The target was an HMA domain-containing protein from Rhodobacterales: MKTLMIFSVPKMTCGHCISAIEKGIKAKGPSAVIATDLDLYLVTVQSTLEQAAVRQTIVDAGYDASVA

The starting nanobody, numbered sequentially along the chain: QVQLQESGGGLVQAGGSLRLSCAASGHTSSIIVRGWFRQAPGKEREFVGAIVWNNGLTSYADSVKDRFTISRDNAKNTVYLEMNNLKPEDTAVYYCAALDRPTSNVDAEDRYDYWGQGTQVTVSS

Folding the sequences together gives this model.
Amino acid sequence: MKTLMIFSVPKMTCGHCISAIEKGIKAKGPSAVIATDLDLYLVTVQSTLEQAAVRQTIVDAGYDASVA
Amino acid sequence: QVQLQESGGGLVQAGGSLRLSCAASGHTSSIIVRGWFRQAPGKEREFVGAIVWNNGLTSYADSVKDRFTISRDNAKNTVYLEMNNLKPEDTAVYYCAALDRPTSNVDAEDRYDYWGQGTQVTVSS
């Protein structure tokens, strides 16, 4: 695990949203560690994957994702 | 609107241990990441490690991995840097820092808006 990335995912409001995001990221990087925060709408990803790839995976799961 | 204060620095012999503390005050509910950086004489400030406050996930620079541990005490709003097996090259001013927004990389110092004044750690051989 090389870096921590933190995305804002404002429309992530439920548990199946979390599962979809986690499955998508794990499919590309099986060693990724993912944590979600439904109070702040944040997804934390620790992985060797590039930030752009992780963001696109969240977008492909149906949820806008951004960093500041 | 966020204040950070480091403590616990000092002089220690090589192979020794030291624990730094960083207490936060002010509008801390928006803080997402707490980080530690250090600056040795004549060098640029470098990332040491970070913790994501709400989930406890940590990241460390390769040079300190397996020797340093970051932990937190939510009740005291305090992050700790536990430094073990210290080496002379760990000598530096250690800074705690915080950021309050999503970021692509927690090890980039330009992402941190809040900084402490620093605490000196000196490791003698």

All structures and changes in binding described here were computed, not measured.

## Variant 1: D107E

In the D107E variant, predicted recognition of the target was intact. Neither the aspartate nor the longer glutamate made steady contact from this CDR3 position. The starting design remained the parent, the best design so far.

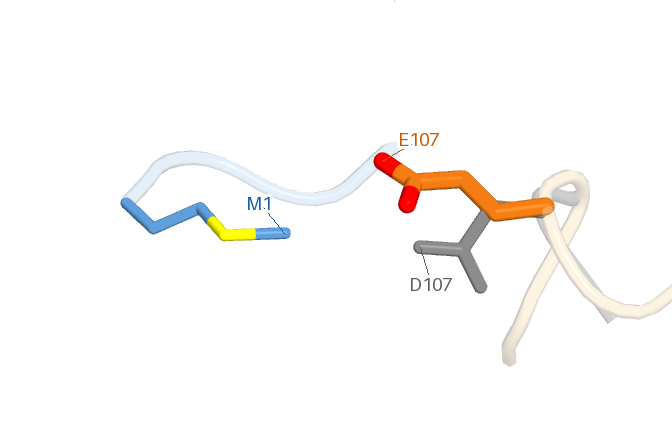
D107E near target M1, with the old side chain in gray, the new one in orange and target residues in blue. These views use one predicted model apiece and draw its polar contacts as dashes; the discussion ignores those that don't recur across predictions.

## Variant 2: N55R

All told, N55R was predicted to bind more weakly and was dropped. In CDR2, N55 had rested against target A35 and hydrogen-bonded to T44. The variant could not be docked confidently, perhaps because a long, positive arginine suits this small site poorly.

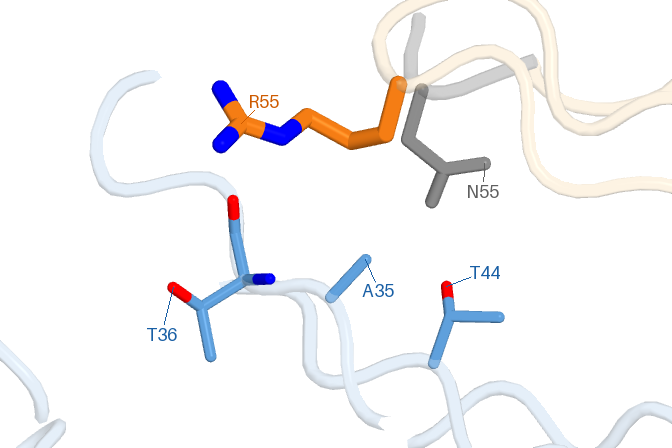
N55R with target A35, T36 and T44.

## Variant 3: S59T

In the modelling, S59T appeared neutral, so the parent stayed. Threonine touched target L4 from CDR2, as serine had. Elsewhere, binder S104 picked up target M5, while binder L57 let go of L4.

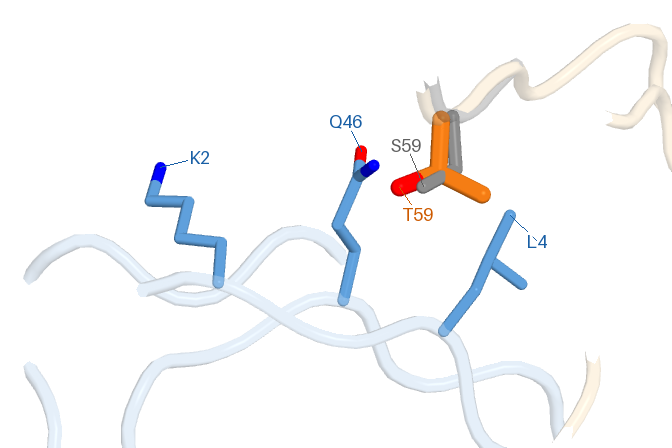
S59T with target K2, L4 and Q46.

## Variant 4: N105D

As for N105D, it was predicted to bind much like the parent and was not kept. This CDR3 asparagine had only grazed target L4, and aspartate made no lasting contact, so there was probably little to lose.

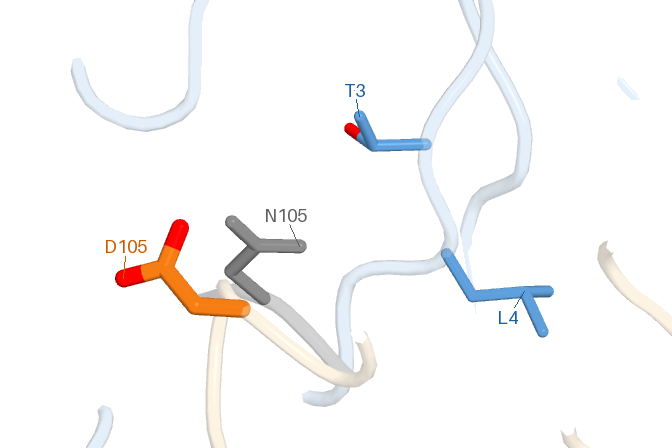
N105D with target T3 and L4.

## Variant 5: P102Y and T103W

With P102Y and T103W, predicted recognition was far poorer, and the pair was discarded. In CDR3, P102 had nestled against target F7 and S8 and shared a backbone hydrogen bond with A68, while T103 bonded backbone to backbone with target I6. No reliable pose emerged. Bulky aromatics may disrupt this close approach, though either mutation could be responsible.

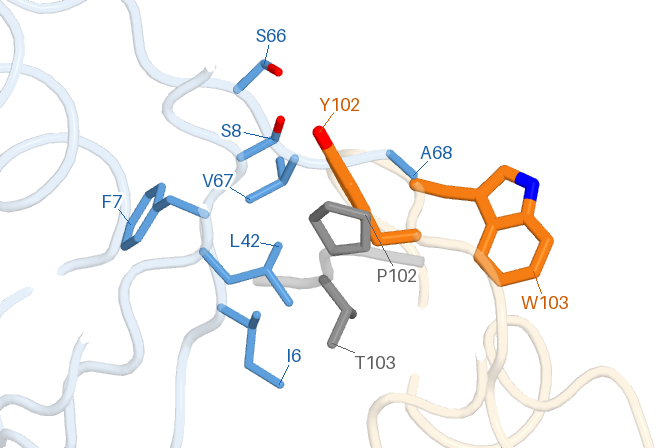
P102Y and T103W laid onto the parent's pose, with target residues including I6, F7, S8 and A68.

## Variant 6: N105T

Overall, N105T was expected to bind no differently, leaving the parent in place. Threonine gave up asparagine's faint touch on target L4, and binder S104 gained contact with target M5. As with aspartate, little seemed to depend on this side chain.

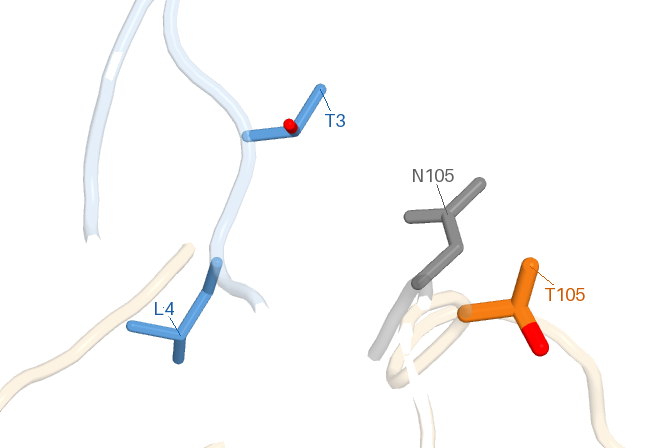
N105T with target T3 and L4.

## Variant 7: T103Y and V106M

By the calculations, T103Y with V106M appeared to compromise binding severely, and neither was kept. In the parent's CDR3, T103 bonded to the backbone of target I6, and V106 leaned on target L4. The variant's placement was uncertain. Both replacements are larger and might crowd that target strand, but their effects cannot be separated.

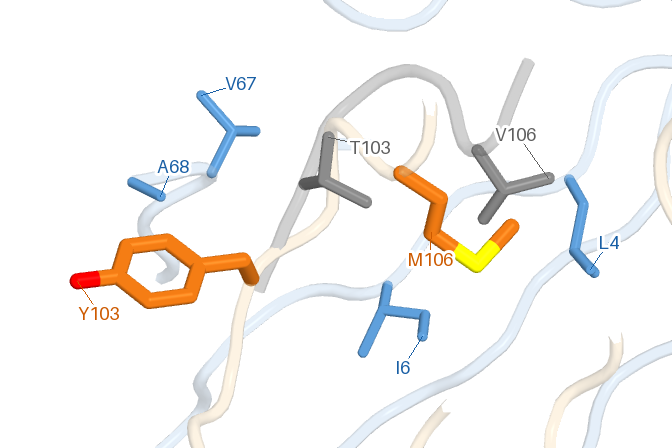
T103Y and V106M with target L4, I6, V67 and A68.

## Variant 8: P102V and T103Y

The P102V and T103Y pair was predicted to bind far more loosely and was set aside. Without a trustworthy pose, the parent's contacts with target I6, F7, S8 and A68 could not be confirmed. Valine is close to proline in size but does not constrain the backbone as its ring does, so loop shape, tyrosine's bulk or both may have mattered.

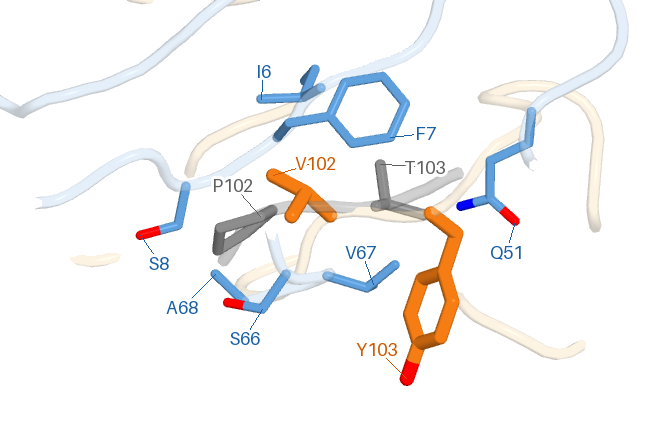
P102V and T103Y with target residues including I6, F7, S8 and A68.

## Variant 9: N54I and L57F

In the N54I and L57F variant, predicted recognition was poorer, so the parent stood. In CDR2, N54 had hydrogen-bonded to target D37, and L57 had covered target L4, V33 and T44. Isoleucine cannot make that side-chain bond and phenylalanine needs more room, but with no dependable structure, the cause stayed open.

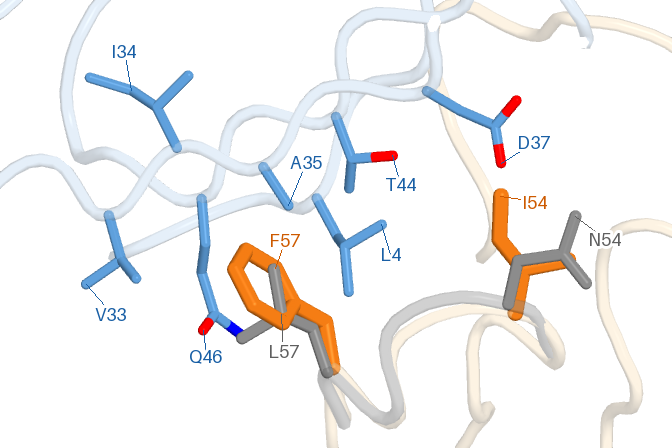
N54I and L57F with target residues including L4, V33, D37 and T44.

## Variant 10: N54F and N55D

Taken together, N54F and N55D were predicted to leave binding about the same and were not adopted. Binder F54 replaced the hydrogen bond to target D37 with packing against D37 and L42, which may have compensated. Binder D55, close to asparagine in shape, preserved the contact with target A35 and the bond to T44.

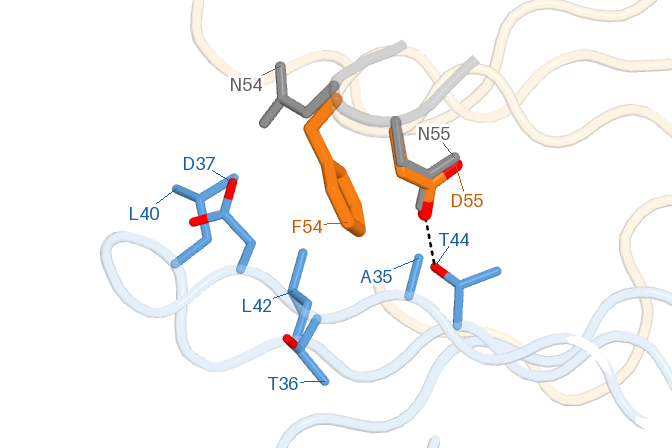
N54F and N55D with target residues including A35, D37, L42 and T44.

## Variant 11: P102H

In the modelling, P102H appeared to weaken binding greatly and was rejected. Proline's fit against target F7 and S8 and its backbone bond to A68 gave way to an unresolved pose. This single mutation suggested that the compact, rigid ring matters in its own right.

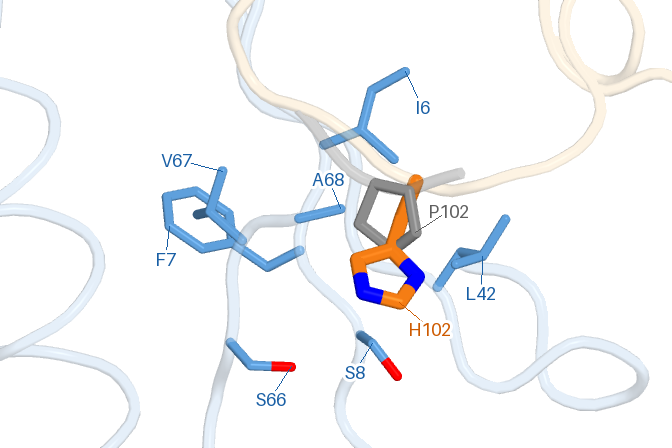
P102H with target residues including F7, S8 and A68.

## Variant 12: T58R

As for T58R, predicted binding was much like that of the parent, which was retained. This CDR2 position hydrogen-bonded to target Q46 through its backbone before and after, probably explaining why such a different side chain was tolerated.

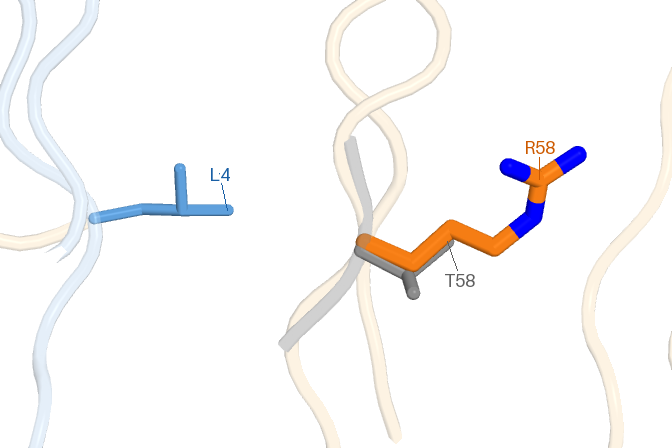
T58R with target L4.

## Variant 13: V52L

In the V52L variant, predicted recognition was far poorer, and valine stayed. From CDR2, V52 had sat against the hydrophobic target residues L4 and I6. Leucine is also hydrophobic, yet gave no convincing pose, suggesting a space too snug for its extra length.

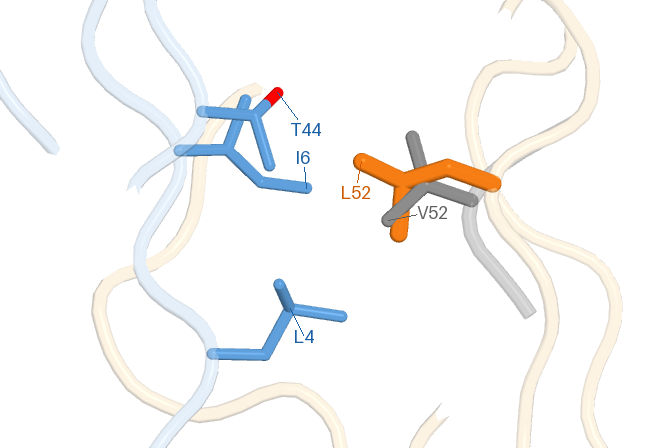
V52L with target L4, I6 and T44.

## Variant 14: L57I

All told, L57I was predicted to bind more strongly and became the parent. Isoleucine met the same target residues as leucine, L4, V33 and T44, while binder N105 gained contact with target T3. Branching nearer the backbone may fit this strand surface better, though the contacts alone do not establish that.

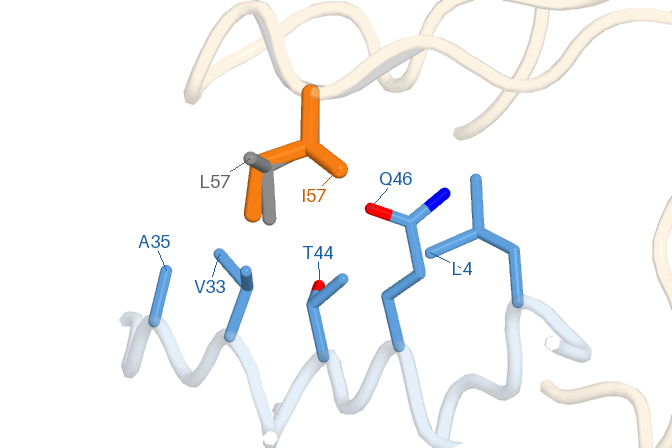
L57I with target residues including L4, V33 and T44.

## Variant 15: T103E

By the calculations, T103E appeared to compromise binding badly, so the L57I parent stayed. The backbone bond to target I6 survived, and binder P102 gained contact with I6 while S104 hydrogen-bonded to target Q51. However, binder I57, P102 and N105 lost touch with target L4, V67 and T3, respectively. A small side chain may be needed here, consistent with the earlier aromatic variants.

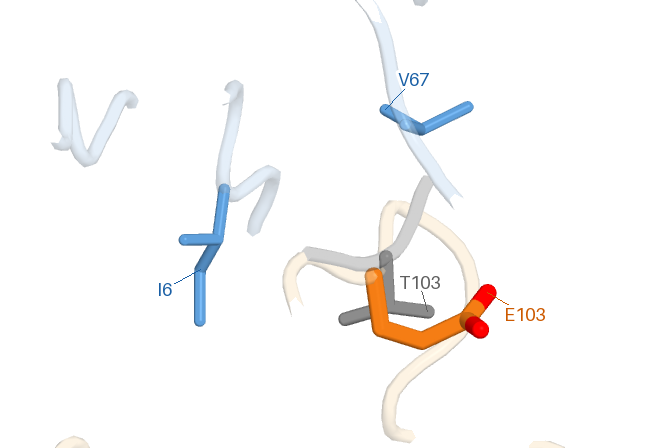
T103E with target I6 and V67.

## Variant 16: S59N and P102D

The S59N and P102D pair was predicted to bind far more loosely and was dropped. Binder S59 had touched target L4, and P102 had engaged target F7, S8, V67 and A68. The variant had no well-defined pose. Losing proline is a plausible cause, given P102H, but S59N may have contributed.

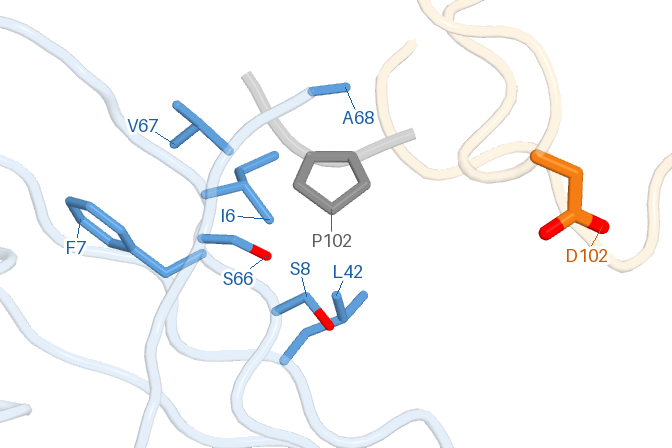
P102D laid onto the parent's pose, with target residues including F7, S8, V67 and A68.

## Variant 17: S104W

In the S104W variant, predicted recognition was better, and it became the parent, carrying L57I along. From CDR3, serine had touched only target Q51, on a helix, whereas tryptophan also reached V67. Its broad ring probably buried enough surface to outweigh the loss of binder R101's contact and P102's backbone bond with target A68.

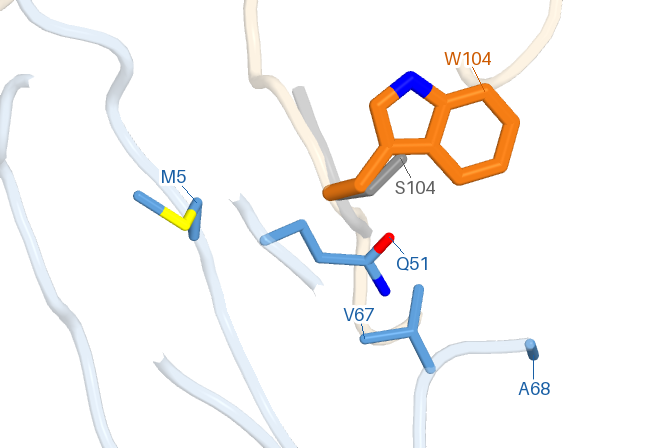
S104W with target M5, Q51, V67 and A68.

## Variant 18: N54V

Overall, N54V was expected to bind far more weakly and was not kept. Valine touched target D37 without hydrogen-bonding to it, and the return of binder R101's and P102's contacts with target A68 did not rescue the variant. Unlike phenylalanine in the N54F and N55D pair, valine did not reach target L42, so it may have offered too little in exchange for the bond.

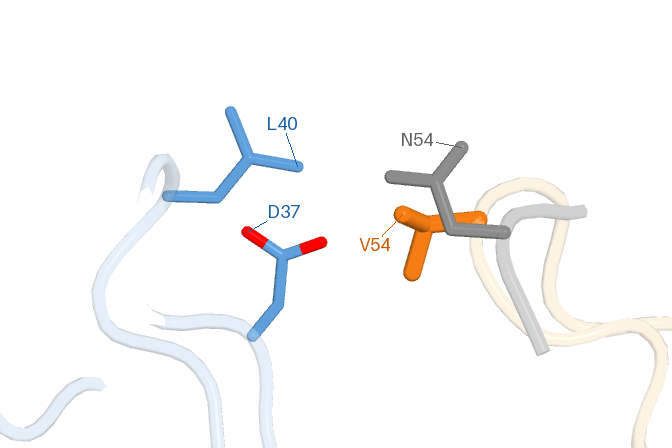
N54V with target D37 and L40.

## Variant 19: V33A and D110E

In the modelling, binder mutations V33A and D110E together appeared to boost binding, and both were kept. Position 33 in CDR1 only brushed target I6 before and after, and position 110 in CDR3 made no steady contact either way. Elsewhere, binder T103 and V106 gained packing on target I6, and W104 on target R55. The effect may have been indirect, through a settling of CDR3, and neither mutation can be credited alone.

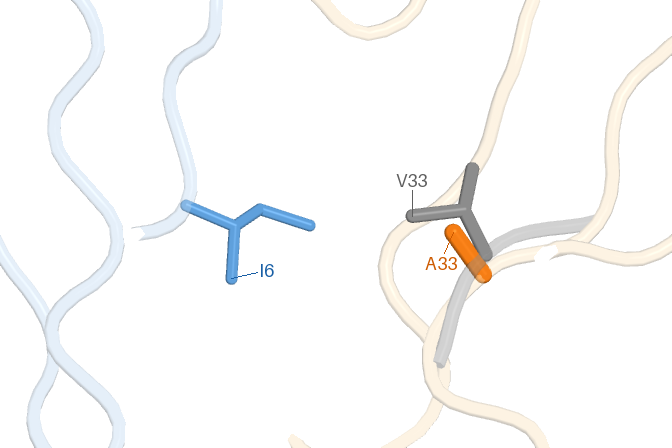
Binder V33A with target I6.

## What the target wants

The best design carried V33A, L57I, S104W and D110E, and was predicted to bind far better than the start, with a confidently modelled interface.

Its sequence: QVQLQESGGGLVQAGGSLRLSCAASGHTSSIIARGWFRQAPGKEREFVGAIVWNNGITSYADSVKDRFTISRDNAKNTVYLEMNNLKPEDTAVYYCAALDRPTWNVDAEERYDYWGQGTQVTVSS

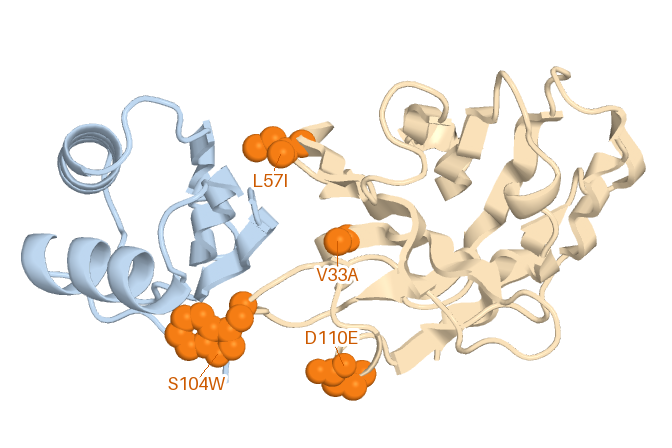
The final complex, with the target in pale blue, the binder in pale orange and the changed side chains as orange spheres.

The predictions favor compact hydrophobic side chains over target L4 and I6, supplied by binder I32, V52, I57 and V106. Shape mattered, with valine preferred to leucine at 52 and isoleucine to leucine at 57. In CDR3, they favor proline at 102 and a small threonine at 103, with the backbones of T103 and V106 bonding to target I6 and L4. The place for bulk was binder 104, where tryptophan finally spanned target F7, Q51, R55 and V67.

In CDR2, the predictions favor short polar side chains at 54 and 55 for hydrogen bonds to target D37 and T44, although F54 with D55 was tolerated. Binder positions 58, 105 and 107 accepted the replacements tried, as did 59 with threonine. The changes to avoid, on these predictions, are replacing P102, enlarging 52 or 103, and placing valine at 54 or arginine at 55.